The surface covered by the starting binder lay mainly along the N-terminal helices of a carboxypeptidase regulatory-like domain-containing protein from Nocardioides, where exposed hydrophobic side chains were bordered by charged ones. All structures and outcomes described here were computed, and none was confirmed by experiment.

Target sequence: MTDGDAALLEELRDMWTTYDPPPPDLVATMIAAVAAAELDDEWEMLVLMRDSADGPVAQVRGLGTSRILYFTAAEGWSLDAELDEGQVRGQLLDLDGDMGAVEIVVETSHGQTWETTLDDYGFFAISAEPTGSLRFTVRRDGHSATSRWVEL

Starting 91-residue minibinder: SLEEVRVAVVKIRFKDGSRVAPIFEPPENASDEERLEFLRRAFYLFIFGEEHLAGELESLRLLFFDARGRPVPLSEEDLREFIDAERRRYQ

A model of the two together, with the target as the first chain:
Amino acid sequence: MTDGDAALLEELRDMWTTYDPPPPDLVATMIAAVAAAELDDEWEMLVLMRDSADGPVAQVRGLGTSRILYFTAAEGWSLDAELDEGQVRGQLLDLDGDMGAVEIVVETSHGQTWETTLDDYGFFAISAEPTGSLRFTVRRDGHSATSRWVEL
Amino acid sequence: SLEEVRVAVVKIRFKDGSRVAPIFEPPENASDEERLEFLRRAFYLFIFGEEHLAGELESLRLLFFDARGRPVPLSEEDLREFIDAERRRYQ
């Protein structure tokens, strides 16, 4: 947020304080509900930035091109995933810390699940033919980030 | 722009090292009120969270994303638009 944003946010705070103040326990209640859900390793979002299936080349899908997905985490690191026939590959970029402690989970809407780890350069590969919808979860040391479902 | 926003995330980091990241989003085919409601809840948490969590909070971050999961930077004009829409609810 910028300095100009701060002034606008203060205006918003003042308006709500006057006309629609939050109940005293609302913030704690919102956090308690989310904290309970976060025990299932889905407390952070890995957001899809790009899907090559939405580009001009996607209109000619019979030509053997891979499908590329870019995701970002709020902390600034990213996942570059490639879906190819029989394989899901990817790389984590700009992640600080121990790559060897990272787990990658790929799930389908049909209940299939694959797990793997990263090599020293942040790459992973899974022999898989996922169907339906696909999502990724990246985990390390009790923290996790999960994407929304991507339709295949 | 404000119309592009489909997801809001408030990332909360506590001094004891714990983290939570509430996610706010409207239902499919949301009405104008439902679009404002999820943003209101995210901004409520962001604005009032520091006060209500005093002493335990290390940081709060408010993040916005479009339907494709892409970051959506909100301009001052976008914030003004939201404020004006909220103000109309009390008139």

The binder's two helices enclosed target Leu8, Leu12 and Trp16, while its first helix, first strand and a loop covered target Val27, Met30, Ile31 and Val34. Each mutant was made from the best design so far, termed the template, and all mutations were in the binder.

## Mutant 1: positions 52 and 83

Computationally, the binder carrying His52→Glu and Ile83→Val bound more favorably than the starting template. In the first helix, His52 had hydrogen-bonded to the backbone of target Pro24. Glu52 bonded to that of target Val27 instead, despite the like charge of target Asp25 nearby. In the second helix, the smaller Val83 still lay against target Leu8 and Leu12 and also met Glu11. Neither mutation could be credited alone, and both were carried forward.

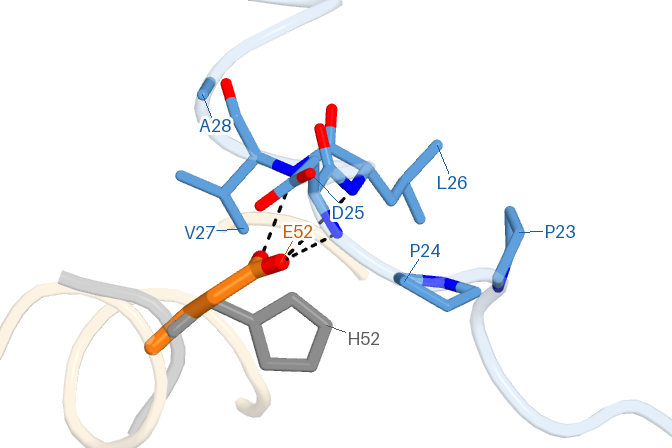
His52→Glu near target Pro24, Asp25 and Val27, with the old binder laid onto the new pose (old side chain gray, new orange, target blue). Each close-up shows one of several predicted models, with close polar atoms joined by dashes; the description keeps to bonds found in a majority of the models.

## Mutant 2: positions 44 and 86

Predicted binding by the Tyr44→Arg, Glu86→Gly mutant resembled that of the template, which was retained. Arg44, in the first helix, gave up the tyrosine's contacts with target Pro22 and Leu26 but formed a salt bridge with Asp20. Gly86, in the second, lost the glutamate's packing and its hydrogen bond to target Trp16. Gains and losses may have cancelled.

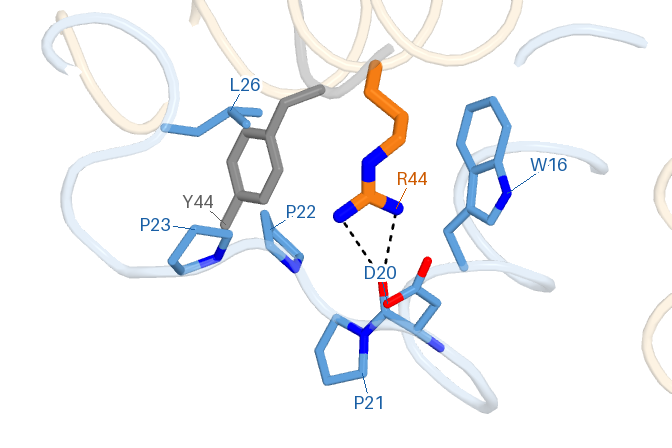
Tyr44→Arg beside target Trp16, Asp20, Pro22 and Leu26.

## Mutant 3: positions 28 and 44

When introduced together, Glu28→Pro and Tyr44→Gln greatly improved predicted binding. Gln44 stayed against target Trp16 and Leu26 but no longer engaged Pro22 or the Asp20 backbone. Loop position 28 had no lasting target contact before or after, although proline may have stiffened the loop. Elsewhere, binder Val7 and Val9 left target Val47 for Arg148 and Trp43, respectively, and binder Lys11 paired with target Glu42. This rearrangement of the first strand might explain a gain that the local contacts did not. Both mutations entered the template.

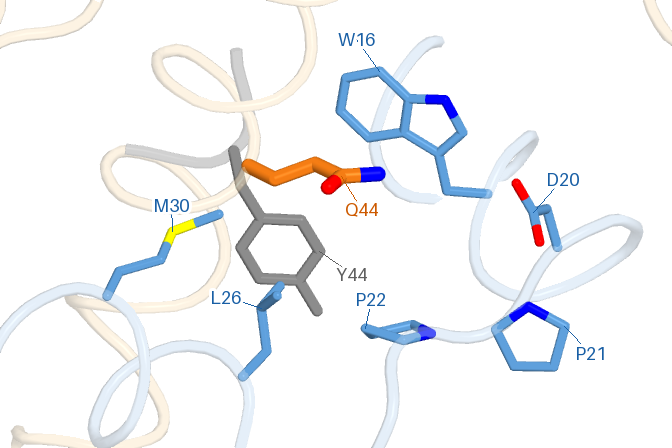
Tyr44→Gln beside target Trp16, Asp20, Pro22 and Leu26.

## Mutant 4: positions 38 and 65

The binder carrying Phe38→Met and Phe65→Tyr was computed to bind less favorably than the template and was set aside. On the third strand, Tyr65 rested on target Trp43 and Met45, as phenylalanine had. Neither residue at position 38, in the first helix, consistently reached the target, so the contacts left the decline unexplained.

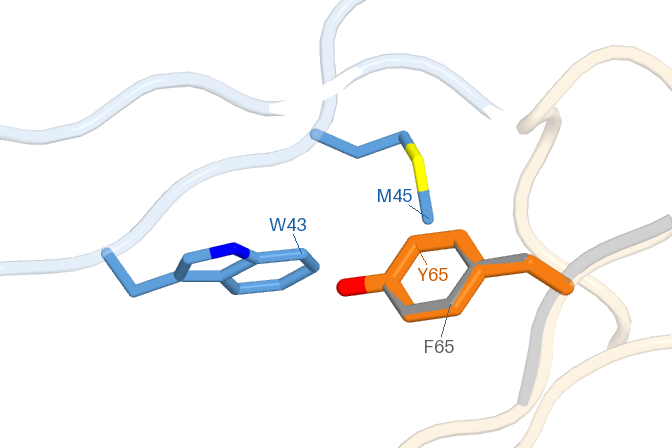
Phe65→Tyr with target Trp43 and Met45.

## Mutant 5: positions 22 and 83

Modelled binding by the Pro22→Met, Val83→Trp mutant was similar to the template's. Where the loop proline had touched target Val34, the longer methionine also reached Met30 and Ile31. Trp83, however, lost target Leu8, and neighboring contacts with target Leu9 and Leu12 lapsed. Added bulk seemed to redistribute hydrophobic packing without improving it, and neither mutation was kept.

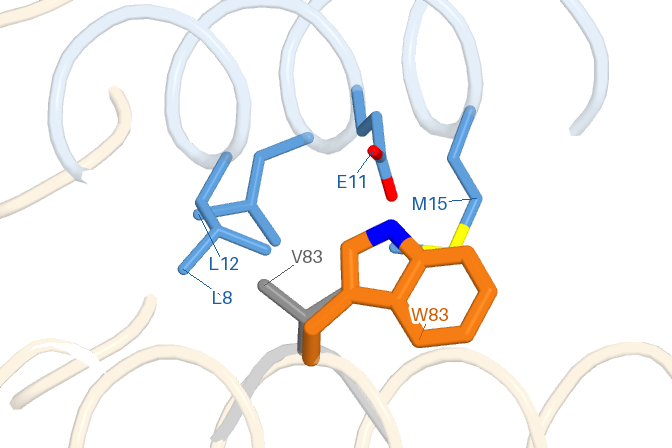
Val83→Trp among target Leu8, Glu11, Leu12 and Met15.

## Mutant 6: positions 7 and 22

Introducing Val7→Ala and Pro22→Lys severely impaired predicted binding. Ala7 still touched target Arg148, and Lys22 target Val34, but binder Lys11 lost its salt bridge to target Glu42 and binder Arg19 its backbone hydrogen bonds to target Asp40. Replacing a rigid proline with a flexible, charged residue beside a hydrophobic patch may have unsettled the adjoining strands, as might shortening residue 7. The template was unchanged.

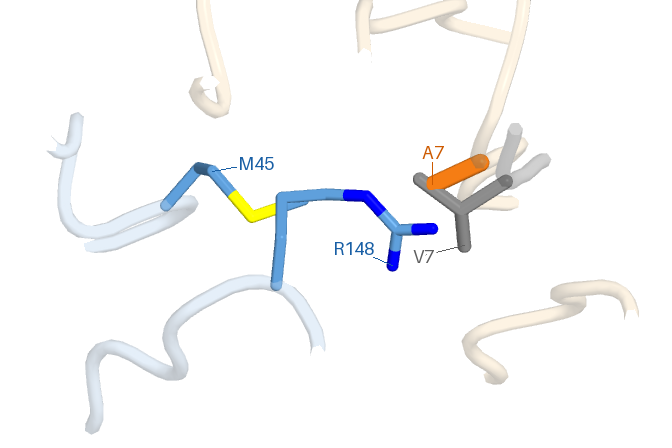
Val7→Ala near target Met45 and Arg148.

## Mutant 7: positions 18 and 65

Computationally, the binder carrying Ser18→Arg and Phe65→Tyr bound comparably to the template and was not adopted. Position 18, on the second strand, only grazed target Asp40 with either residue, and Tyr65 again preserved the contacts with target Trp43 and Met45. This suggested that Phe38→Met had been the liability in mutant 4, although compensation by Arg18 could not be excluded.

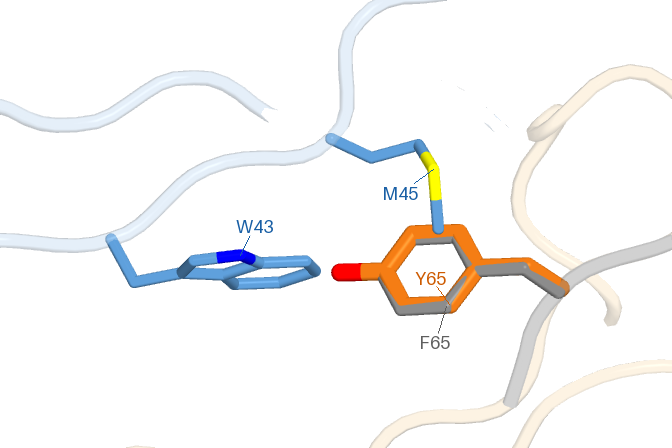
Phe65→Tyr in mutant 7, beside target Trp43 and Met45.

## Mutant 8: positions 14 and 22

Predicted binding by the Phe14→Leu, Pro22→Arg mutant trailed far behind that of the template, which was kept. Leu14, on the first strand, lost a marginal contact with target Ile31, while Arg22 remained on target Val34. The binder shifted, separating its Val9 and Lys11 from target Trp43 and Glu42. A positive charge at position 22 had again accompanied a large loss, whereas methionine had been tolerated, though none of these was tested alone.

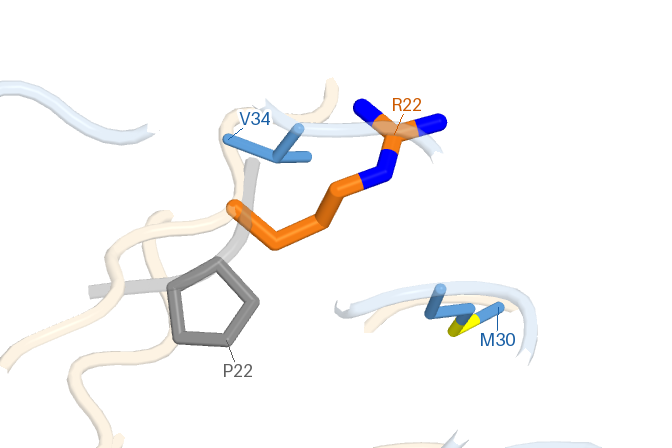
Pro22→Arg next to target Met30 and Val34.

## Mutant 9: positions 23 and 25

When placed in the same loop, Ile23→Val and Glu25→Thr sharply weakened modelled binding. Glu25 had formed salt bridges with target Arg135 and Arg148 and a hydrogen bond with Trp149, none of which the short, neutral threonine maintained. Residue 23 moved from target Trp43 to Met45, and binder Lys11 again disengaged. Lost charge pairing was a plausible cause, and both mutations were discarded.

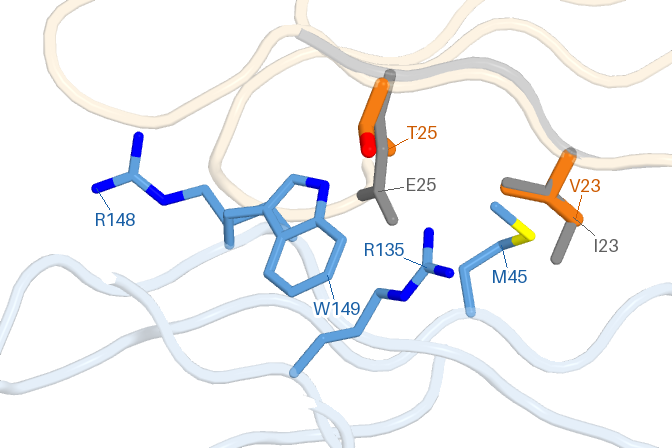
Glu25→Thr and Ile23→Val near target Met45, Arg135, Arg148 and Trp149, with the old binder laid onto the new pose.

## Mutant 10: positions 21 and 23

The binder carrying Ala21→Thr and Ile23→Met was predicted to bind more favorably than the template. Both loop positions lay against target Trp43 before and after, so no new partner explained the gain. The larger threonine or the more flexible methionine may have fitted the indole ring more closely. This mutant became the template.

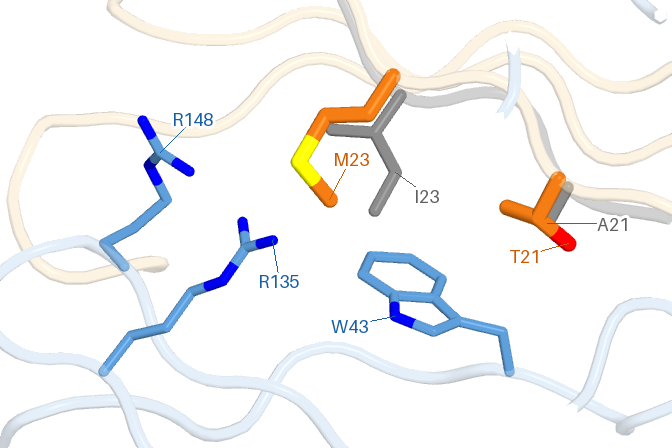
Ala21→Thr and Ile23→Met with target Trp43, Arg135 and Arg148.

## Mutant 11: positions 19 and 48

Computed binding by the Arg19→Thr, Phe48→Asp mutant fell short of the template's. On the second strand, Thr19 exchanged the arginine's interactions with target Asp40 and Glu42 for a hydrogen bond to the Asp41 backbone. In the first helix, Phe48 had nestled among target Arg13, Trp16 and Pro22, whereas aspartate scarcely reached the surface. Removing either the salt bridge to Glu42 or the aromatic packing could have been costly, and neither mutation was retained.

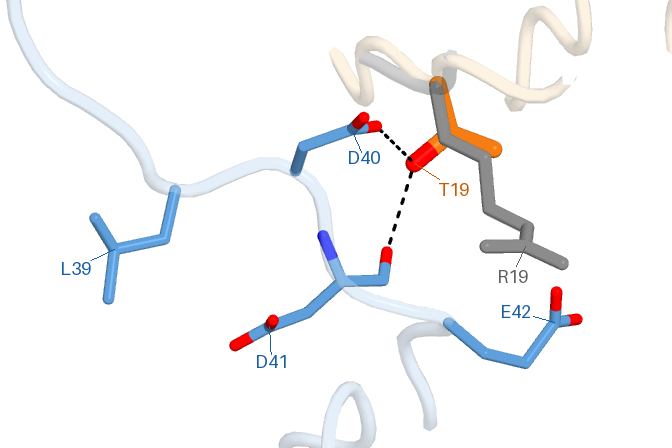
Arg19→Thr alongside target Asp40, Asp41 and Glu42.

## Mutant 12: positions 67 and 76

Introducing Ala67→Glu and Glu76→Gln had no appreciable effect on predicted binding. Loop position 67 stayed at the fringe of target Arg148 and Trp149. In the second helix, Gln76 removed a like charge near target Asp5 and hydrogen-bonded to target Thr2. These peripheral interactions apparently counted for little, and the template stood.

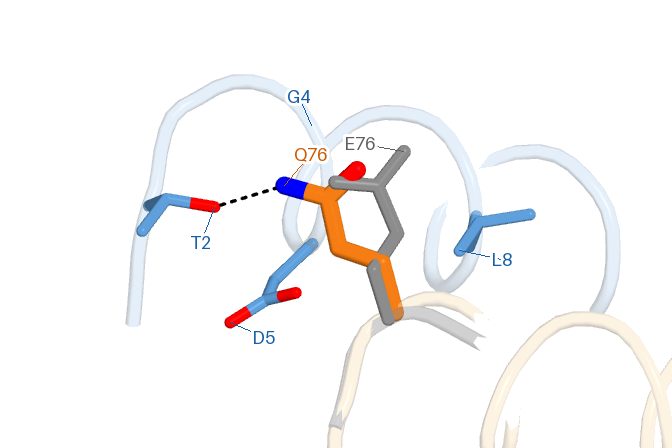
Glu76→Gln near target Thr2, Gly4 and Asp5.

## Mutant 13: positions 45 and 68

Computationally, the binder carrying Leu45→Tyr and Arg68→Trp bound far less favorably than the template and was dropped. In the first helix, the bulkier Tyr45 kept target Met30 but traded Val27 for Leu26. Loop residue Trp68 preserved the packing and backbone hydrogen bond with target Leu48 but could not replace the salt bridge to Asp54. Either change could have contributed.

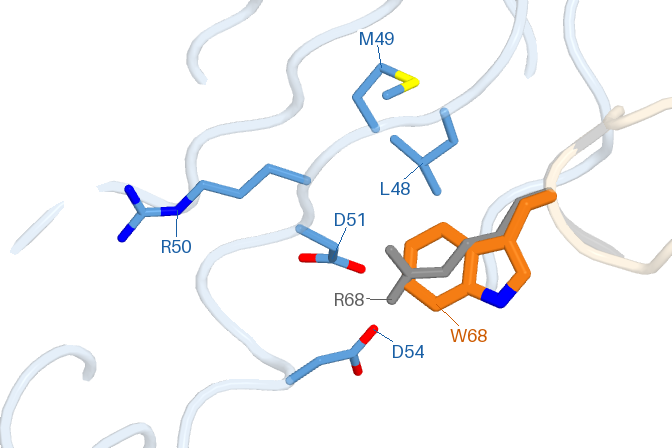
Arg68→Trp beside target Leu48 and Asp54.

## Mutant 14: positions 68 and 87

Predicted binding by the Arg68→Leu, Arg87→Met mutant fell far below that of the template, which remained in place. Leu68 kept only the backbone hydrogen bond to target Leu48. In the second helix, Met87 still touched target Met15 but lacked the salt bridge to Glu11. Loss of the pairing with target Asp54 was shared with mutant 13, implicating Arg68 without isolating it.

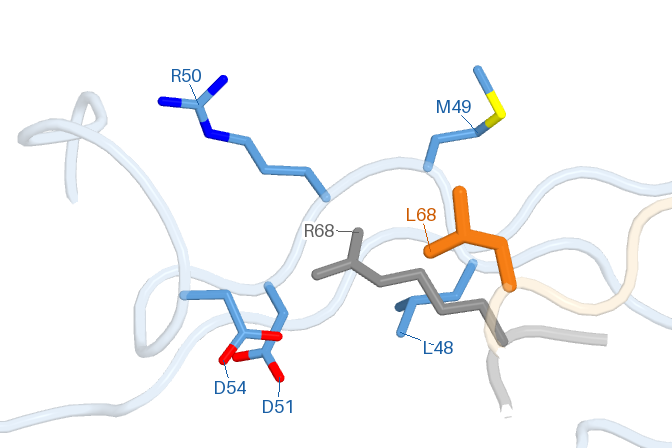
Arg68→Leu beside target Leu48 and Asp54.

## Mutant 15: positions 19 and 43

When introduced together, Arg19→Lys and Phe43→Leu left modelled binding essentially unchanged and were not kept. Lys19 stayed against target Asp40 and Glu42 without the salt bridge. In the first helix, Leu43 held target Trp16 but no longer reached Leu9 or Leu12. The Arg19 salt bridge thus seemed dispensable, pointing tentatively to Phe48→Asp or the lost bond to target Asp40 as the problem in mutant 11.

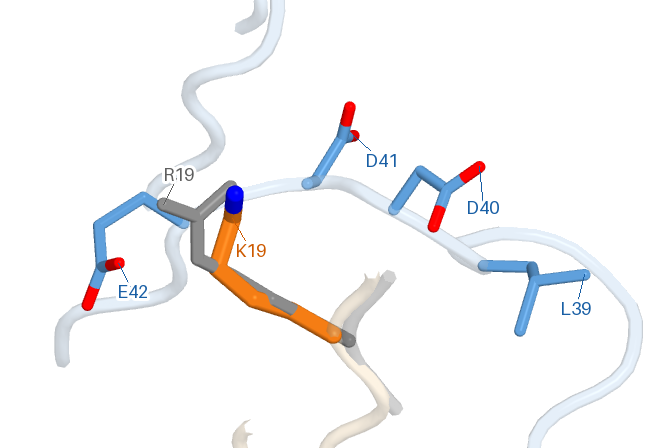
Arg19→Lys alongside target Asp40, Asp41 and Glu42.

## The resulting design

Mutant 10 was the best overall, with predicted binding far better than the starting design's and a confidently modelled interface. It carried Ala21→Thr, Ile23→Met, Glu28→Pro, Tyr44→Gln, His52→Glu and Ile83→Val.

Final sequence: SLEEVRVAVVKIRFKDGSRVTPMFEPPPNASDEERLEFLRRAFQLFIFGEEELAGELESLRLLFFDARGRPVPLSEEDLREFVDAERRRYQ

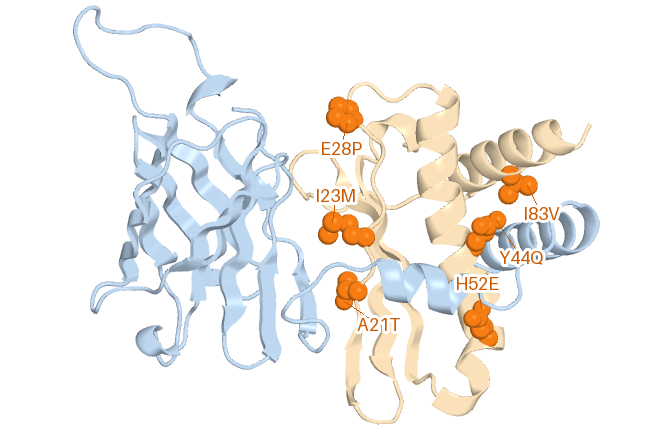
The final complex, with the target pale blue, the binder pale orange and the mutated side chains as orange spheres.

Although paired mutations left individual roles inferred, the predictions favored hydrophobic coverage of the target's helices: binder Phe48 against Trp16, a compact Val83 against Leu8 and Leu12, Leu45 against Val27 and Met30, and a nonpolar residue 22 against Val34. Polar Gln44 and Glu52 suited the binder's first helix, together with Pro28 in the preceding loop. The predictions also favored binder Thr21 and Met23 on target Trp43, and complementary charges joining binder Lys11, Glu25, Arg68 and perhaps Arg87 to target Glu42, Arg148, Asp54 and Glu11, respectively. They argued against a positive charge at binder position 22, aspartate at 48 and neutral replacements at 25 or 68.